The target is a PTS EIIA type-1 domain-containing protein from Gammaproteobacteria.

Target sequence: MFSPFSLLHWHTSLDPQLKLRIRSPVDAFSHNRMASPEPLMASGLSGDGLWLELRGTTLYSPFTALFSRSNHTGQHLQFIHSSGLKLVLDFPLYCRDKHGVGFHWLVSEQAQVQAGQALLHYDKALLSKPGLSFGLFLRIAPHSKIQSIHCRAGYHQALQDDLLAIQLVSA

Starting minibinder: MSDDDDDDDDFFDSPLYQRMYDKLLRQIKRNPNDPQNVDFSKFTPEEREVAKRFFKKQGNLRLLAALEKLD

Every structure and binding outcome here is a computed prediction, with no measurement behind it.

The first variant, D5P+D9I+L25M+F55H, is expected to bind more weakly than the starting design, our initial reference. The binder shifts, with P5 meeting the target's I80 and I9 trading hydrogen bonds to the target's N71 and H72 backbone for packing around S70 and H76. M25 keeps the target's P39 but loses L40, and H55 gives up phenylalanine's contact with target L45. Lost hydrophobic packing may matter, though no single swap can be blamed.

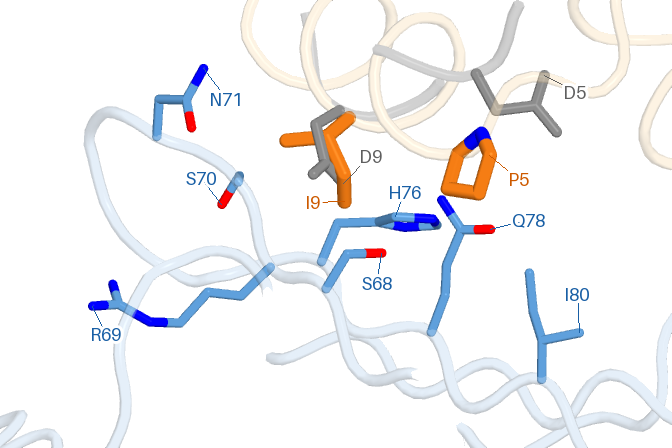
D9I and D5P near target S70, N71, H76 and I80, with the old binder overlaid on the new pose; old side chains are gray, new ones orange and target residues blue. Throughout, dashed lines are the polar contacts of just the one model drawn; some don't hold up in repeat predictions, and the text doesn't count them.

N60D is predicted to weaken binding sharply. The binder's N60, in a loop between helices, hydrogen-bonds to the backbone of target L45, and with aspartate no reliable pose emerges. Asparagine can donate a hydrogen bond while charged aspartate cannot, a plausible reason for the loss.

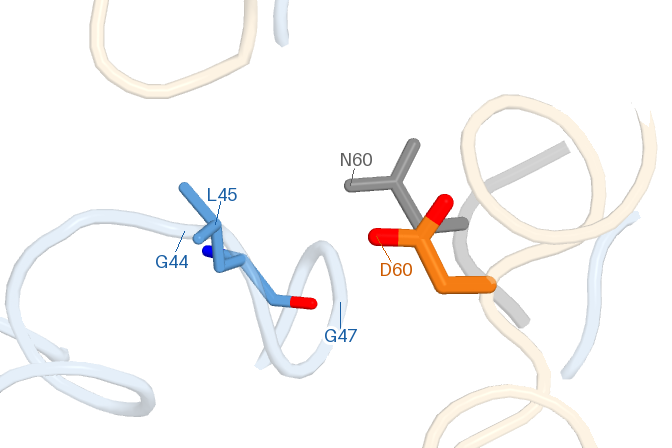
N60D beside target G44, L45 and G47.

With D8L, the modelled binder holds the target about as firmly as the reference does. Both side chains rest against the target's S70 from the first helix, so this spot seems indifferent to charge.

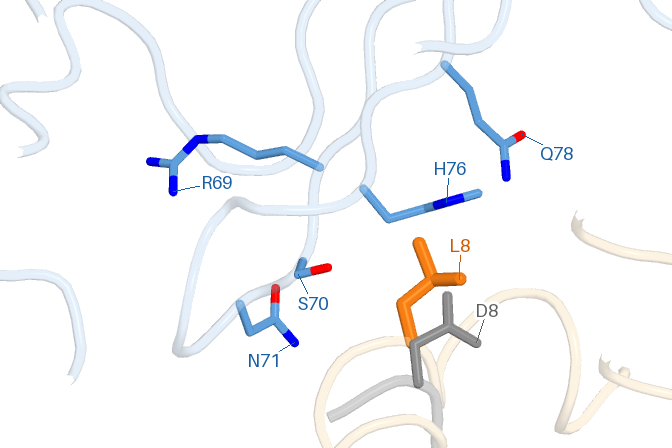
D8L beside target R69, S70 and N71.

N60P appears to compromise predicted binding, and it leaves the pose uncertain. Like aspartate, proline has no donor to offer the target's L45 backbone, and its ring may also restrict the loop.

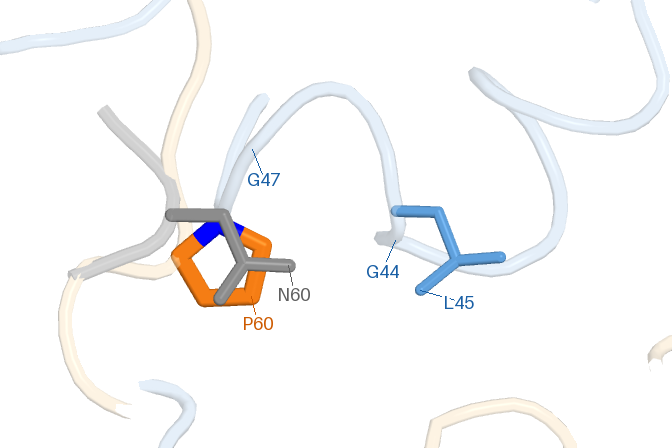
N60P beside target G44, L45 and G47.

Carrying D9E+F54V, the binder is predicted to be much weaker than the reference. Its D9 bonds to the target's N71 and H72 backbone, while its F54, on the third helix, packs against target L40. Valine may be too short to fill in, but the variant has no dependable pose and the two effects cannot be separated.

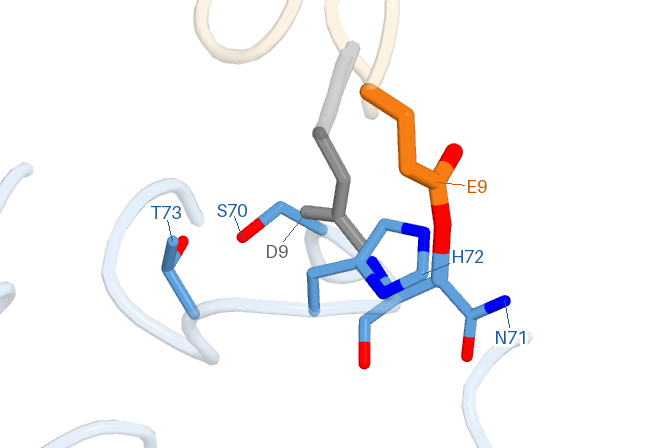
D9E beside target S70, N71, H72 and T73.

For M1N, the computed verdict is no real change. The binder's opening methionine only grazes the target's Q110 and asparagine finds no lasting partner, so little is at stake.

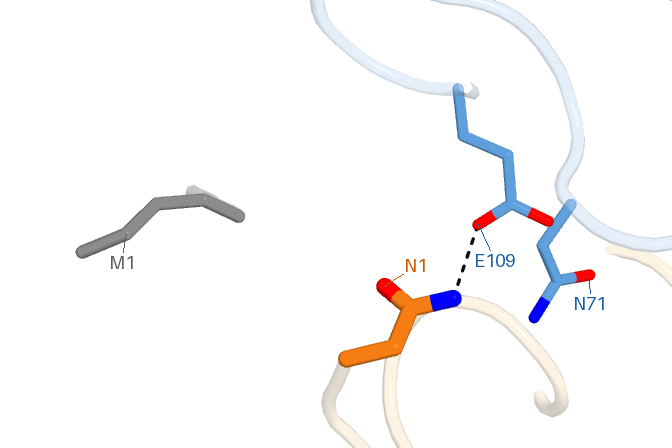
M1N with target N71 and E109, the old binder overlaid on the new pose.

D9Y is expected to make binding neither stronger nor weaker. Tyrosine merely brushes the target's N71 and drops aspartate's hydrogen bonds to the N71 and H72 backbone. Those bonds appear dispensable.

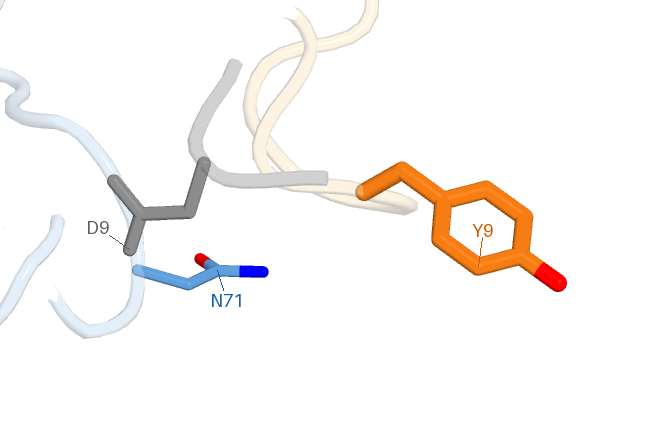
D9Y near target N71, the old binder overlaid on the new pose.

R62K is predicted to leave binding essentially unchanged. On the fourth helix, arginine lies against the target's F5, which the shorter lysine hardly reaches. Binder D9 also loses its bond to target H72, and binder F55 its contact with target L45, at no evident cost. The starting design remains the reference.

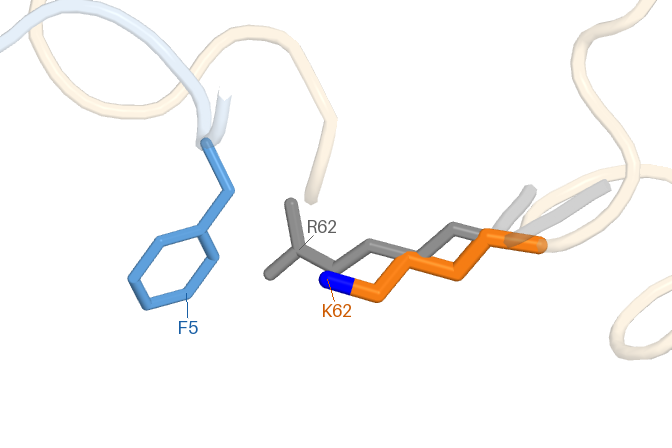
R62K beside target F5.

With Q18Y, the modelled binder grips the target more firmly, and this variant becomes the reference. Glutamine on the second helix has no steady partner, whereas tyrosine packs against the target's L93. An aromatic ring covering a hydrophobic side chain could explain the gain. Elsewhere, binder Q36 adds a hydrogen bond to the target's S43 backbone, and binder D9 loses the one to H72.

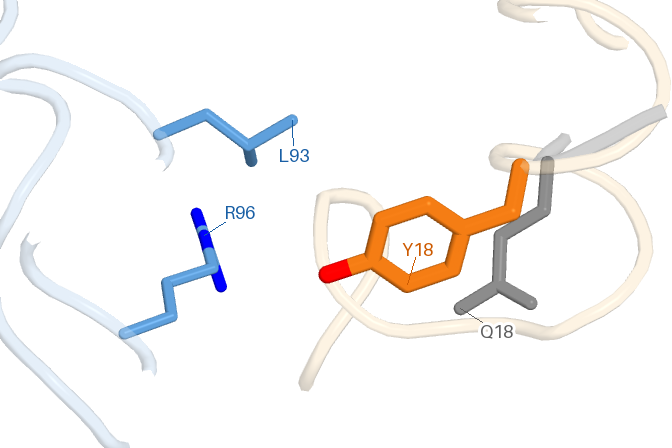
Q18Y beside target L93 and R96.

F54M appears to undermine predicted binding badly. Phenylalanine sits against the target's L40, and with methionine the binder has no trustworthy placement. Since this swap comes alone, it suggests that being hydrophobic is not enough here and that the broad, rigid ring matters.

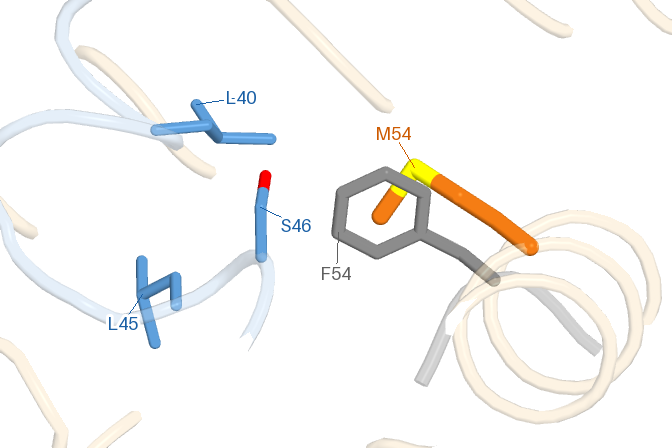
F54M beside target L40, L45 and S46.

Carrying D6R+Y21F+L24F+F54L, the binder is expected to be far weaker than the reference, and its pose is unresolved. Binder D6 has no stable target contact, but Y21, L24 and F54 all meet the target's L40, with Y21 also reaching L93 and L24 reaching L45. Losing the ring at 54 could be enough, so this says little about the other swaps.

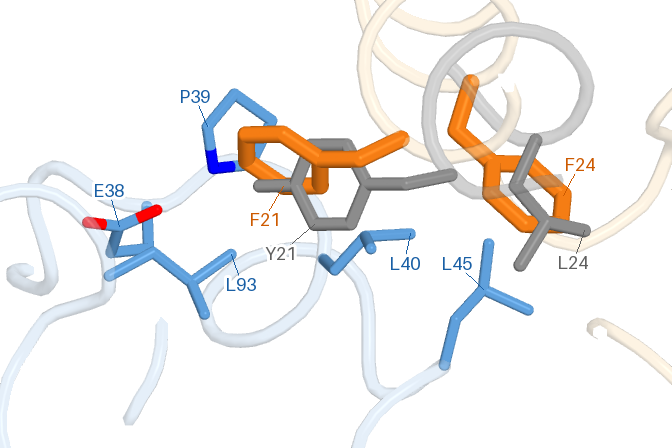
Y21F and L24F near target P39, L40, L45 and L93.

For L25M+Q58Y, the forecast is much weaker binding, with no convincing pose. Binder L25 covers the target's P39 and L40, while binder Q58 packs on target S46 and hydrogen-bonds to D90 and R139. A bulky tyrosine is unlikely to reproduce that polar network, but L25M has now appeared in two variants predicted to be weaker and may share the blame.

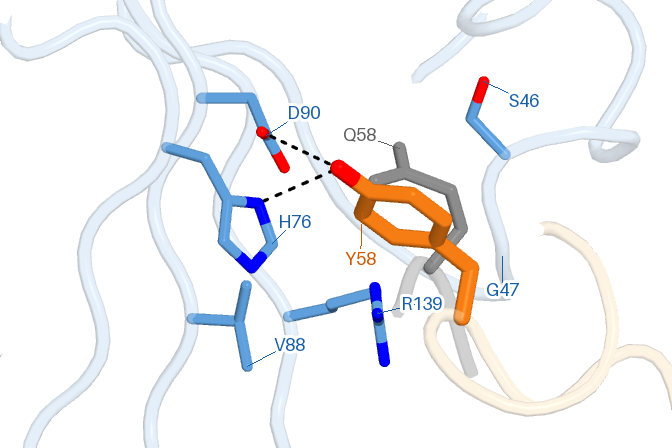
Q58Y near target S46, D90 and R139.

There is reason to expect stronger binding from Y17F+L63N, which becomes the new reference. On the second helix, F17 settles against the target's L93, which tyrosine only skims, while position 63 stays at the fringe of target L45. Shedding the hydroxyl may suit this hydrophobic spot, though neither swap is tested alone. The gain comes even as binder Y18 leaves L93 and binder Q36 and Q58 lose their bonds to target S43 and D90, respectively.

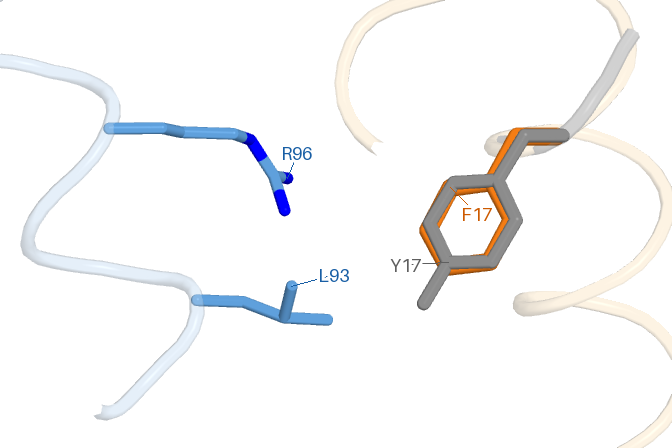
Y17F beside target L93 and R96.

D13E is predicted to leave binding about where it is. Aspartate on the first helix forms a salt bridge with the target's R96, and the longer glutamate lies against target H72 instead. The bridge seems replaceable, and the reference stays.

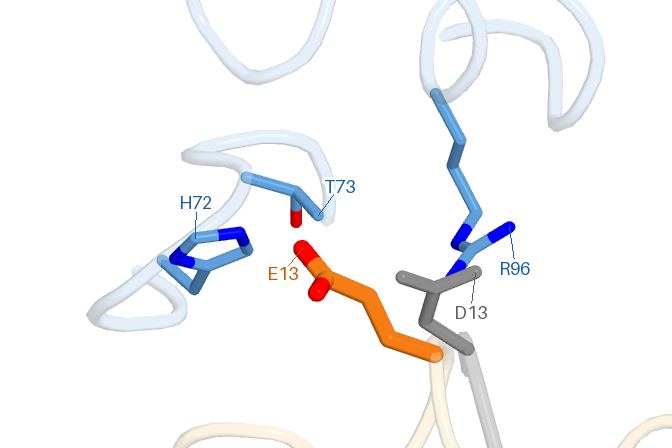
D13E near target H72, T73 and R96.

With D7N+D13E+I28V+K57Q, the modelled binder holds on more tightly, and all four swaps carry forward. Position 7 has no steady contact either way, and E13 trades the salt bridge for a light touch on the target's T73 and R96. V28 keeps target S43 but loses P39, L40 and L45. Q57 packs on target H76, which lysine only grazes, and binder Q58 regains its bond to target D90 while losing its backbone bond to R139. Removing a positive charge near the target's R139 might help, but the contacts single out no cause.

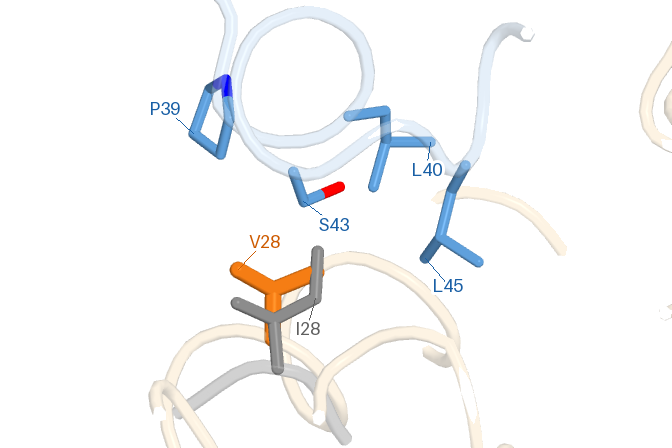
I28V beside target P39, L40, S43 and L45.

D9P+L16A appears to weaken predicted binding severely. Proline packs against the target's R69 and S70 in place of aspartate's hydrogen bonds to N71, while position 16 has no steady contact before or after. The pose moves, pulling binder F54 off target L40 and binder Q57 off target H76. Because tyrosine is tolerated at 9, lost hydrogen bonds are an unlikely full explanation. Proline may distort the first helix, or L16 may support the fold.

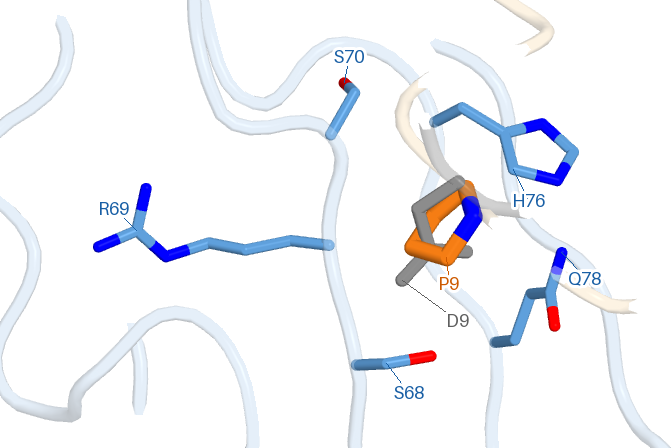
D9P near target S68, R69 and S70, the old binder overlaid on the new pose.

The best design overall carries D7N+D13E+Y17F+Q18Y+I28V+K57Q+L63N. It is predicted to bind far better than the start, with a confidently modelled interface.

Final sequence: MSDDDDNDDDFFESPLFYRMYDKLLRQVKRNPNDPQNVDFSKFTPEEREVAKRFFKQQGNLRNLAALEKLD

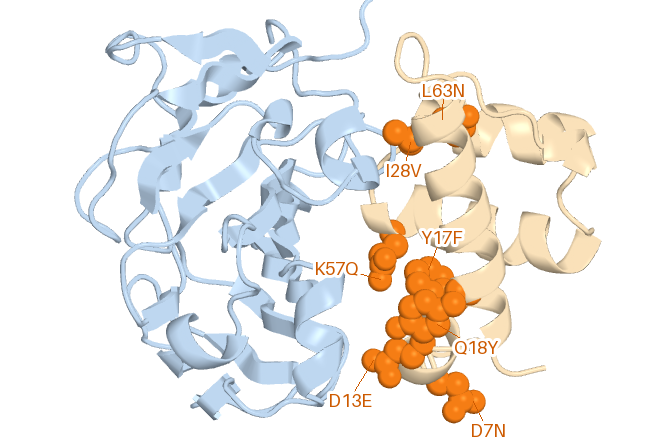
The final complex, with the target pale blue, the binder pale orange and side chains that differ from the start as orange spheres.

The predictions favor a binder that covers the target's P39, L40 and L45 with hydrophobic side chains, here Y21, L24, L25, V38, F54 and F55. The ring at 54 looks especially important, since every variant replacing it is predicted to be much weaker. They also favor aromatics at binder positions 17 and 18, near the target's L93 and R96. Q18Y is the one gain traced to a single swap, although in the final model Y18 hydrogen-bonds to R96 and it is Y21 that packs on L93.

Around that patch, the predictions favor neutral amides: binder N60 for the target's L45 backbone and, on less direct evidence, Q58 for D90 and R139 and Q57 for H76. Binder positions 1, 8, 9, 13 and 62 each tolerate at least one substitution. The changes to avoid are losing the ring at 54, putting aspartate or proline at 60 and, more tentatively, placing a bulky aromatic at 58 or a proline in the first helix.